Designing a small binder for serine acetyltransferase

A valine, followed by a proline in a loop, is the landmark of this site on serine acetyltransferase from Bacillota. The binder is a 79-residue miniprotein. Nothing here was measured: all structures and outcomes are computed predictions.

Target sequence: MNSIDSGLSIAHYGLLTIGNCKIGKNCRIQEGVNIGSTSGDIKAATIGDNVFVGTGAKIIGNIKIADNVVIGAGSVVTKSILEEGVTYAGVPARKISNNDSKKFIDSRLID

Starting binder: SNHMKIFDRMMEKIKEVKTKEEFLKLFDDFFEELKKDYRKNPAAYGYVPSSPKAMEDHIKEMHEALFDMFENMFDSLNQ

A model of the two together, with the target as the first chain:
Amino acid sequence: MNSIDSGLSIAHYGLLTIGNCKIGKNCRIQEGVNIGSTSGDIKAATIGDNVFVGTGAKIIGNIKIADNVVIGAGSVVTKSILEEGVTYAGVPARKISNNDSKKFIDSRLID
Amino acid sequence: SNHMKIFDRMMEKIKEVKTKEEFLKLFDDFFEELKKDYRKNPAAYGYVPSSPKAMEDHIKEMHEALFDMFENMFDSLNQ
């Protein structure tokens, strides 16, 4: 069963979870996101605090995602992201900037 | 974006295949569609190739990463 801390805002439609994931505080996970394991591991991703996951992203494997990370829409993440406060995007995902997730996590902070 | 729709269909269809042969056919069809879409709009895939060789290298990278990912999903769904 998944472990999810407070402040999470997610859309559950189309989410495929194969295995056990952990999601930290104040994460915002958009529609169409998949967080799943591979066949060799029961455990799926361990996602830190204040992570934004854009629409349709796929986060696959027993990997770790650091705090304050942005995962761009439609991205495919198969490797850990250990640097805090950066943006990853693409297929497969690569670091594309040092922009953190602040503007995405609490809409009260963004107008 | 068109690539998100391509992925969403693949995520649904992979739940329906039962044999390795069905998976291989499904993946080939999926990747051909993805490849055509990538060639039309590489920016949607996160980084724009600087040359035709860089584009082909990116296609190879996508194939390797996505095949591994979906094969593992297929195995997990059919254990």

Initially, binder F7, Y45, M62 and L66 gather around that valine, target V91, while binder D8 and E61 form salt bridges with target K58 and R94. Each variant mutates the best design so far and is compared with it. Mutations are always in the binder and carry forward only where stated.

1. Could M4T + H58A + M62R cost the binder some predicted grip? Result: Yes, a great deal. No reliable complex emerges. Alanine cannot make H58's hydrogen bond to the target V91 backbone, and arginine puts a charge where M62 lay against that valine; either may hurt.

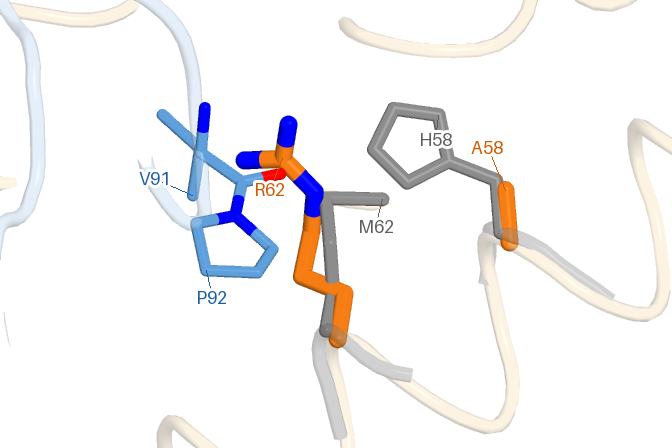
M62R and H58A overlaid on the earlier pose near target V91 and P92, with old side chains gray, new ones orange and target residues blue. Each close-up shows one of several predicted models, with close polar atoms joined by dashes; the text follows the consensus of the predictions, so the two can differ.

2. Does D8S + Y45F + E61D strengthen the modelled hold? Result: No, it weakens. F45 keeps the tyrosine's contacts with target V91, but S8 and the shorter D61 lose the salt bridges to target K58 and R94, the likelier cause.

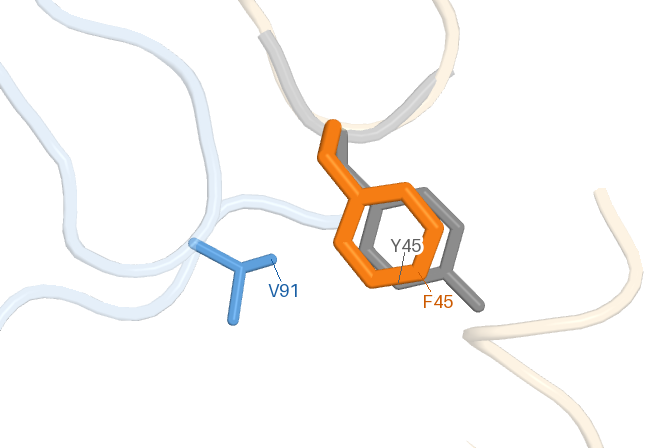
Y45F beside target V91.

3. Does H58S + M69L + Q79E weaken or strengthen the predicted grip? Result: It weakens it greatly. The binder cannot be placed with confidence. Serine may be too short for H58's hydrogen bond, and branched leucine may fit differently where M69 met target I60 and V76.

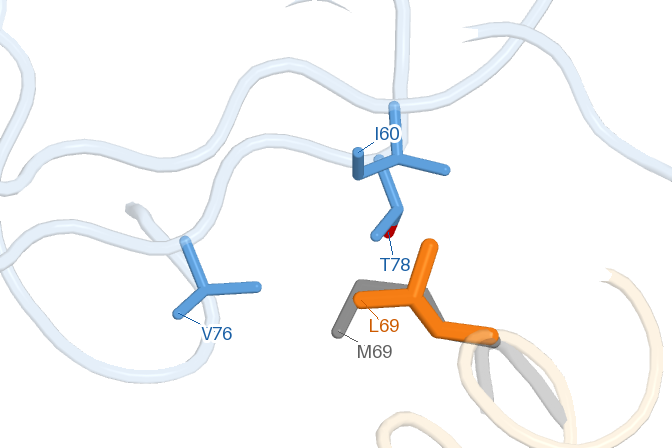
M69L overlaid on the earlier pose near target I60, V76 and T78.

4. Would you expect Y47T + E61D + M62R + A65L to loosen the hold? Result: Yes, sharply in the prediction, leaving no dependable pose. All four original residues touched the target's V91, P92 or R94, so the disruption is probably concentrated there.

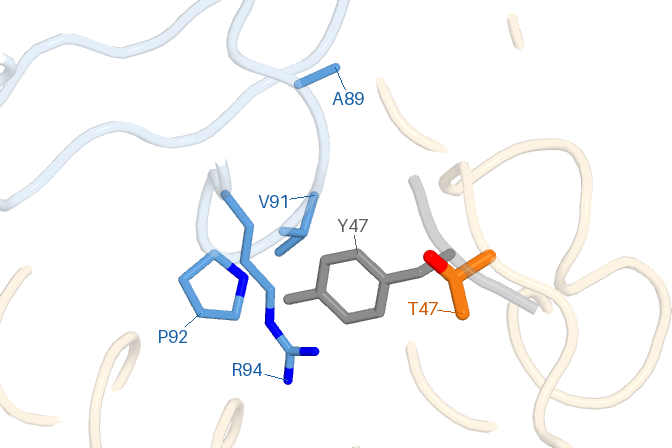
Y47T overlaid on the earlier pose near target V91, P92 and R94.

5. What happens to predicted binding with F7I + N72R + M73Q? Result: It increases greatly, and this becomes the best design so far. I7 lies against target K58, whereas the phenylalanine met target V76 and V91. R72 stays on target T38, and Q73 moves there from target I60. Glutamine may suit this polar loop, but the contacts do not clearly explain so large a gain.

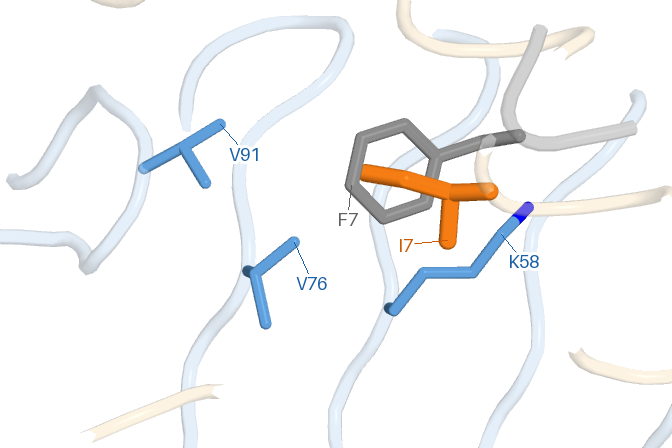
F7I with target K58, V76 and V91.

6. Could A65L + L66E + R72H + Q73R cost the binder predicted grip? Result: Yes, much of it. No trustworthy complex forms. Leucine may crowd target P92, where the small A65 sat, and glutamate brings charge to L66's hydrophobic contact with target V91.

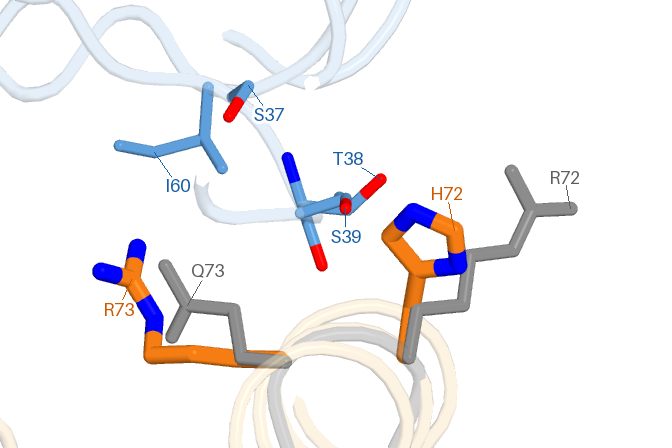
R72H and Q73R overlaid on the earlier pose near target S37, T38 and S39.

7. Does H3P + G46L + Q73M strengthen the computed hold? Result: No, it becomes far weaker. L46 gains packing on target A89 and G90, but M73 only grazes target T38. Proline, unable to donate a hydrogen bond, loses H3's link to the target G74 backbone, plausibly a costly loss.

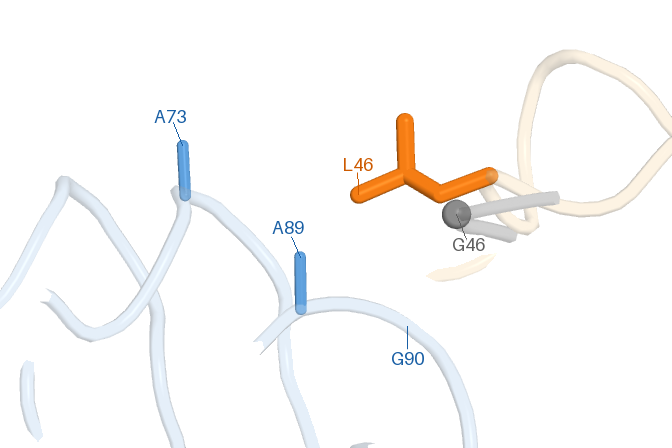
G46L with target A73, A89 and G90.

8. Does G46F + Y47G + S50M + Q73M weaken or strengthen the predicted grip? Result: Neither, it is essentially unchanged. G47 gives up the tyrosine's contacts with target P92 and R94, while F46 settles on target A89, G90 and I96, perhaps compensating. M73 returns to target I60, and M50 makes no lasting contact.

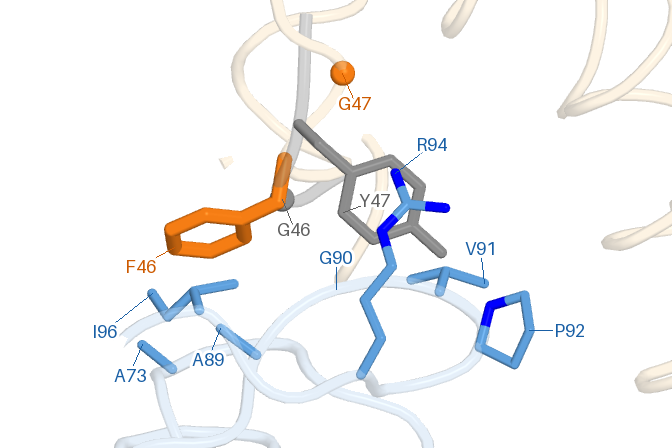
G46F and Y47G with target A89, G90, P92, R94 and I96.

9. Would you expect I7Y + Y47F + M62K + S76K to loosen the hold? Result: Yes, the modelled hold loosens greatly, with no convincing pose. Lysine brings charge to M62's place against target V91, and tyrosine may be too bulky where I7 met target K58.

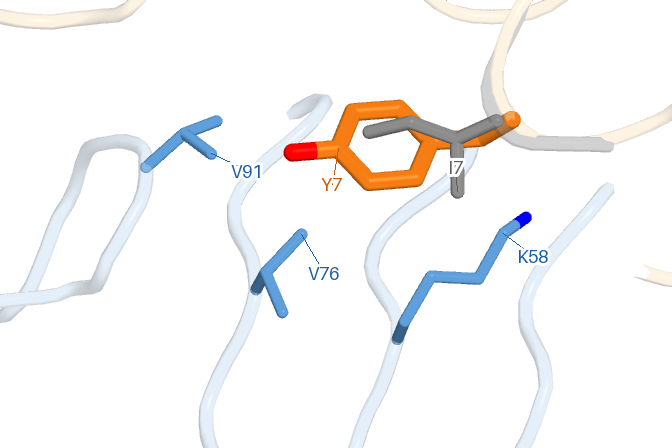
I7Y overlaid on the earlier pose near target K58, V76 and V91.

10. What happens to predicted binding with H3Y + M69G + R72D + N78H? Result: It increases, making this the best design so far. Y3 keeps the hydrogen bond to target G74 and adds packing on target V91. D72 leaves target T38 to rest on target G61 and hydrogen bond to the target N62 backbone. G69 surrenders methionine's packing, possibly letting its helix approach more closely, while H78 merely brushes target S39. No mutation can be credited alone.

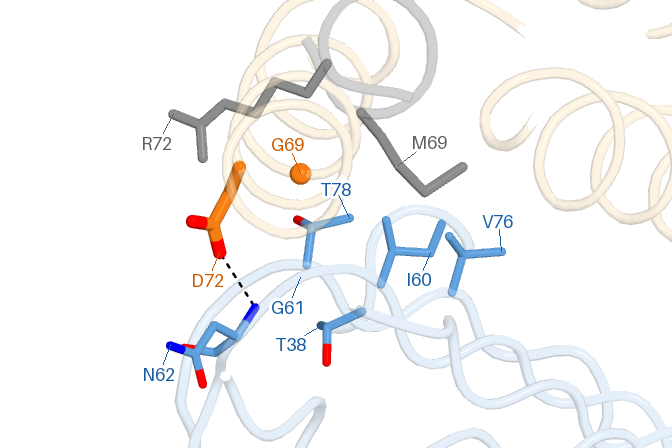
M69G and R72D with target T38, I60, G61 and N62.

11. Could Y3F + I7E + F70N + L77Q cost the binder predicted grip? Result: Yes, heavily. Its placement becomes uncertain. Phenylalanine lacks the hydroxyl for Y3's bond to target G74, and polar side chains replace I7 and F70, which covered the hydrophobic target V76 and I60.

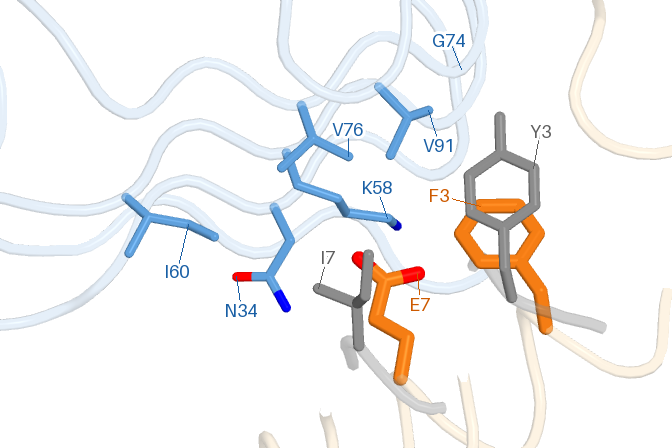
Y3F and I7E overlaid on the earlier pose near target K58, G74, V76 and V91.

12. Does M4Q + D8F + D72Y + Q73V strengthen the modelled hold? Result: No, it is far weaker, and no reliable pose remains. Phenylalanine cannot pair with target K58 as D8 did, and valine's side chain cannot reproduce Q73's hydrogen bonds to the backbone of target S37 and G61. Both probably contribute.

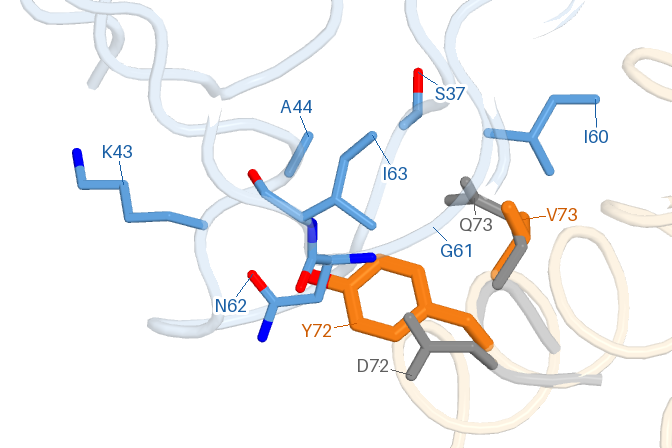
Q73V and D72Y overlaid on the earlier pose near target S37, G61 and N62.

13. Does M11L + Y45F + Q73M + L77F weaken or strengthen the predicted grip? Result: It weakens it. L11 keeps target N34 but no longer reaches target I35, K58 or I60. M73 and F77 still pack, yet the hydrogen bonds at both positions vanish, suggesting that packing cannot fully replace them. F45 stays on target V91.

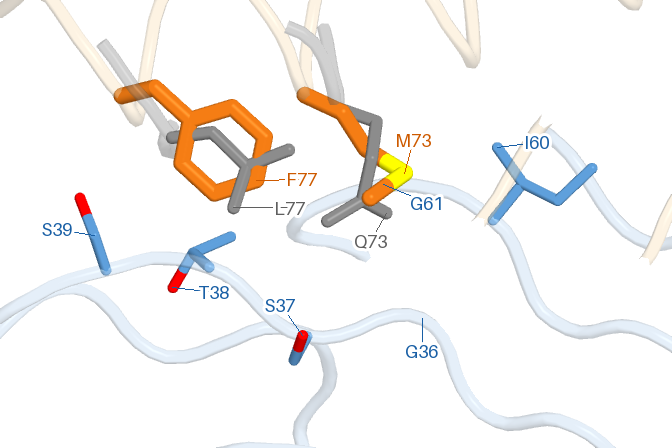
Q73M and L77F with target G36, S37, S39, I60 and G61.

14. Would you expect D8Y + K15L + L66K to loosen the hold? Result: Yes, greatly in the prediction, which finds no secure placement. K15 and L66 scarcely touched the target, so suspicion falls on losing D8's bonds to target N34 and K58, though lysine near hydrophobic target I60 and V76 could also hurt.

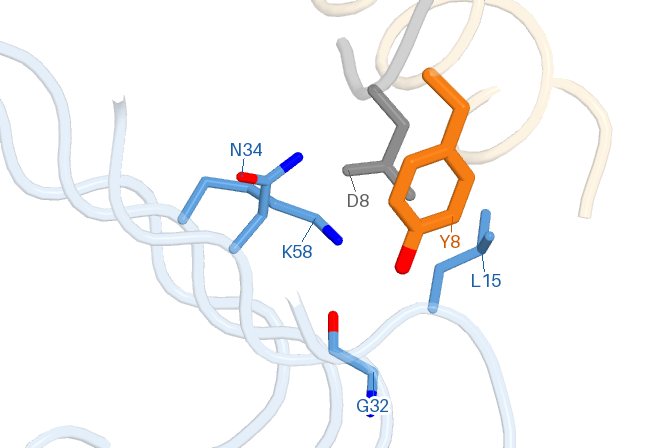
D8Y overlaid on the earlier pose near target N34 and K58.

15. What happens to predicted binding with Y3R + Y47T + E61K + H78W? Result: It falls steeply. R3 still bonds to target G74 but loses target V91. K61 replaces the salt bridge to target R94 with a likely repulsion between positive charges. T47 and W78 lose only faint contacts.

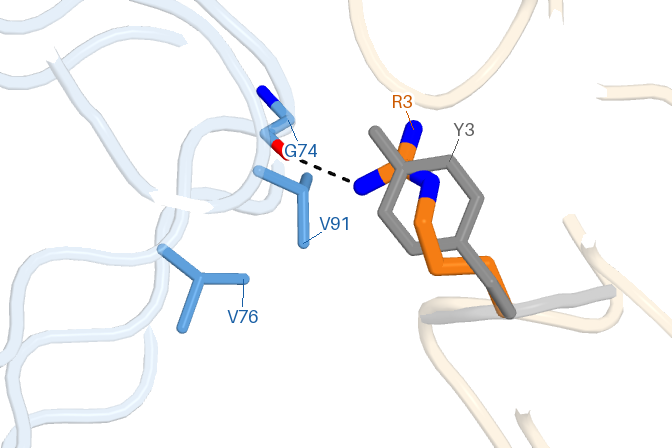
Y3R with target G74, V76 and V91.

16. Could H58M + L66M + Q73S + L77A cost the binder predicted grip? Result: Yes, a lot. The binder shifts, bringing M58 onto target A73 and G74, and M66 onto target I96. Hydrogen bonds from positions 58, 73 and 77 disappear, which probably unmoors their helix.

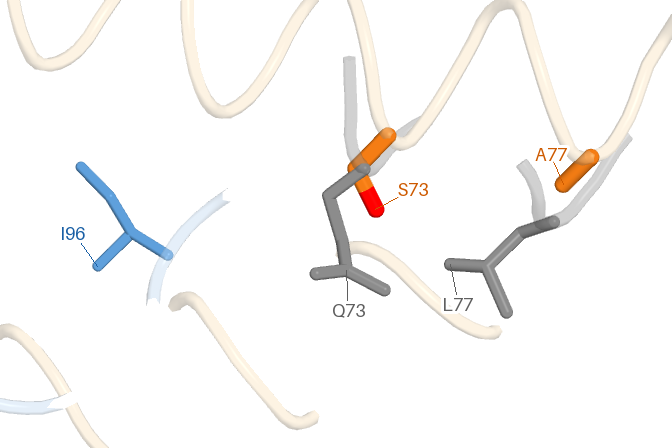
Q73S and L77A near target I96, with the old binder overlaid on the new pose.

17. Does Y3Q + Q73S + L77Q strengthen the computed hold? Result: No, it weakens. Q3 preserves the tyrosine's contacts, and Q77 hydrogen bonds to target T38. However, S73 seems too short for glutamine's backbone bonds, and neighboring D72 loses target G61 and N62.

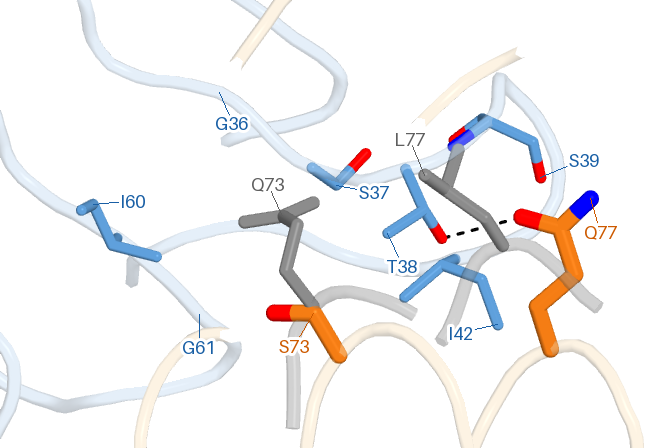
Q73S and L77Q with target S37, T38, I42 and G61.

18. Does M4Q + M62W + A65Q weaken or strengthen the predicted grip? Result: It weakens it severely, leaving no credible complex. M62 and A65 sat against target V91 and P92, where larger side chains may not fit. Glutamine also makes M4's contact with target G56 and K58 more polar.

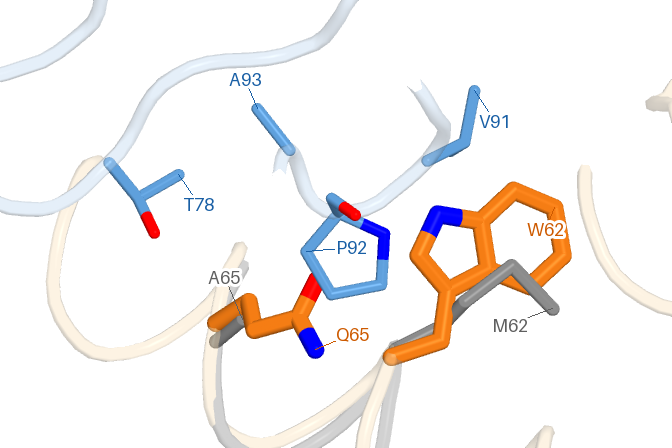
A65Q and M62W overlaid on the earlier pose near target T78, V91 and P92.

19. Would you expect Y3H + M62Y + G69S + Q79E to loosen the hold? Result: Yes, the predicted hold loosens greatly, and the pose is unresolved. Histidine at position 3 bonded to target G74 in earlier designs, so added bulk against target V91 at position 62, or near target I60 at position 69, seems more suspect.

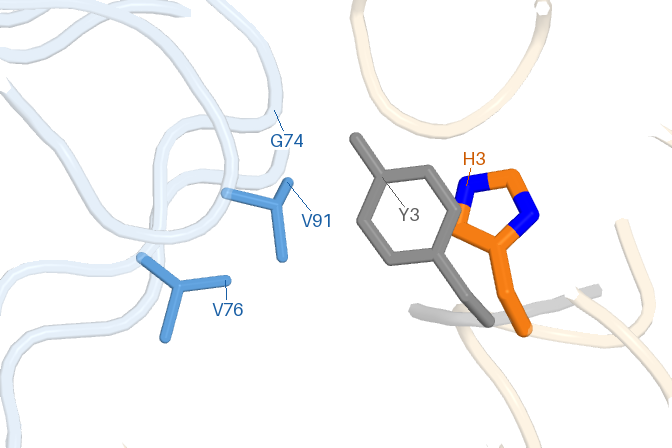
Y3H overlaid on the earlier pose near target G74, V76 and V91.

The best design overall is variant 10, carrying F7I + M73Q from variant 5 and H3Y + M69G + R72D + N78H. It has a confidently modelled interface and is predicted to bind far better than the start.

Final binder: SNYMKIIDRMMEKIKEVKTKEEFLKLFDDFFEELKKDYRKNPAAYGYVPSSPKAMEDHIKEMHEALFDGFEDQFDSLHQ

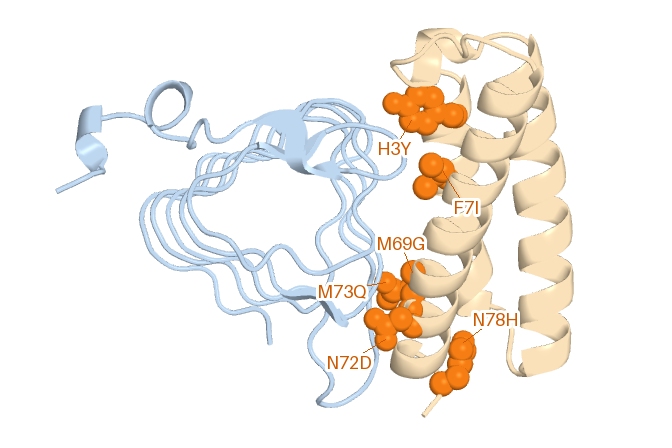
The final complex, with the target pale blue, the binder pale orange and side chains that differ from the start as orange spheres.

What does this target want? Since mutations always came in groups, each preference is an inference. The predictions favor hydrophobic cover from binder Y3, Y45 and M62 on target V91, I7 on target V76, and M11 and F70 on target I60. They favor acids at binder positions 8 and 61, facing target K58 and R94, and side chains that hydrogen bond to the target's backbone: Y3 to G74, H58 to V91, D72 to N62, and Q73 to S37 and G61. Binder S76 and L77 add packing and backbone bonds along the target's S37 to S39 loop.

The predictions also favor small residues at binder positions 65 and 69. They argue against charge or aromatic bulk at 62, proline at 3, a positive charge at 61, removing the acid at 8, and shortening Q73.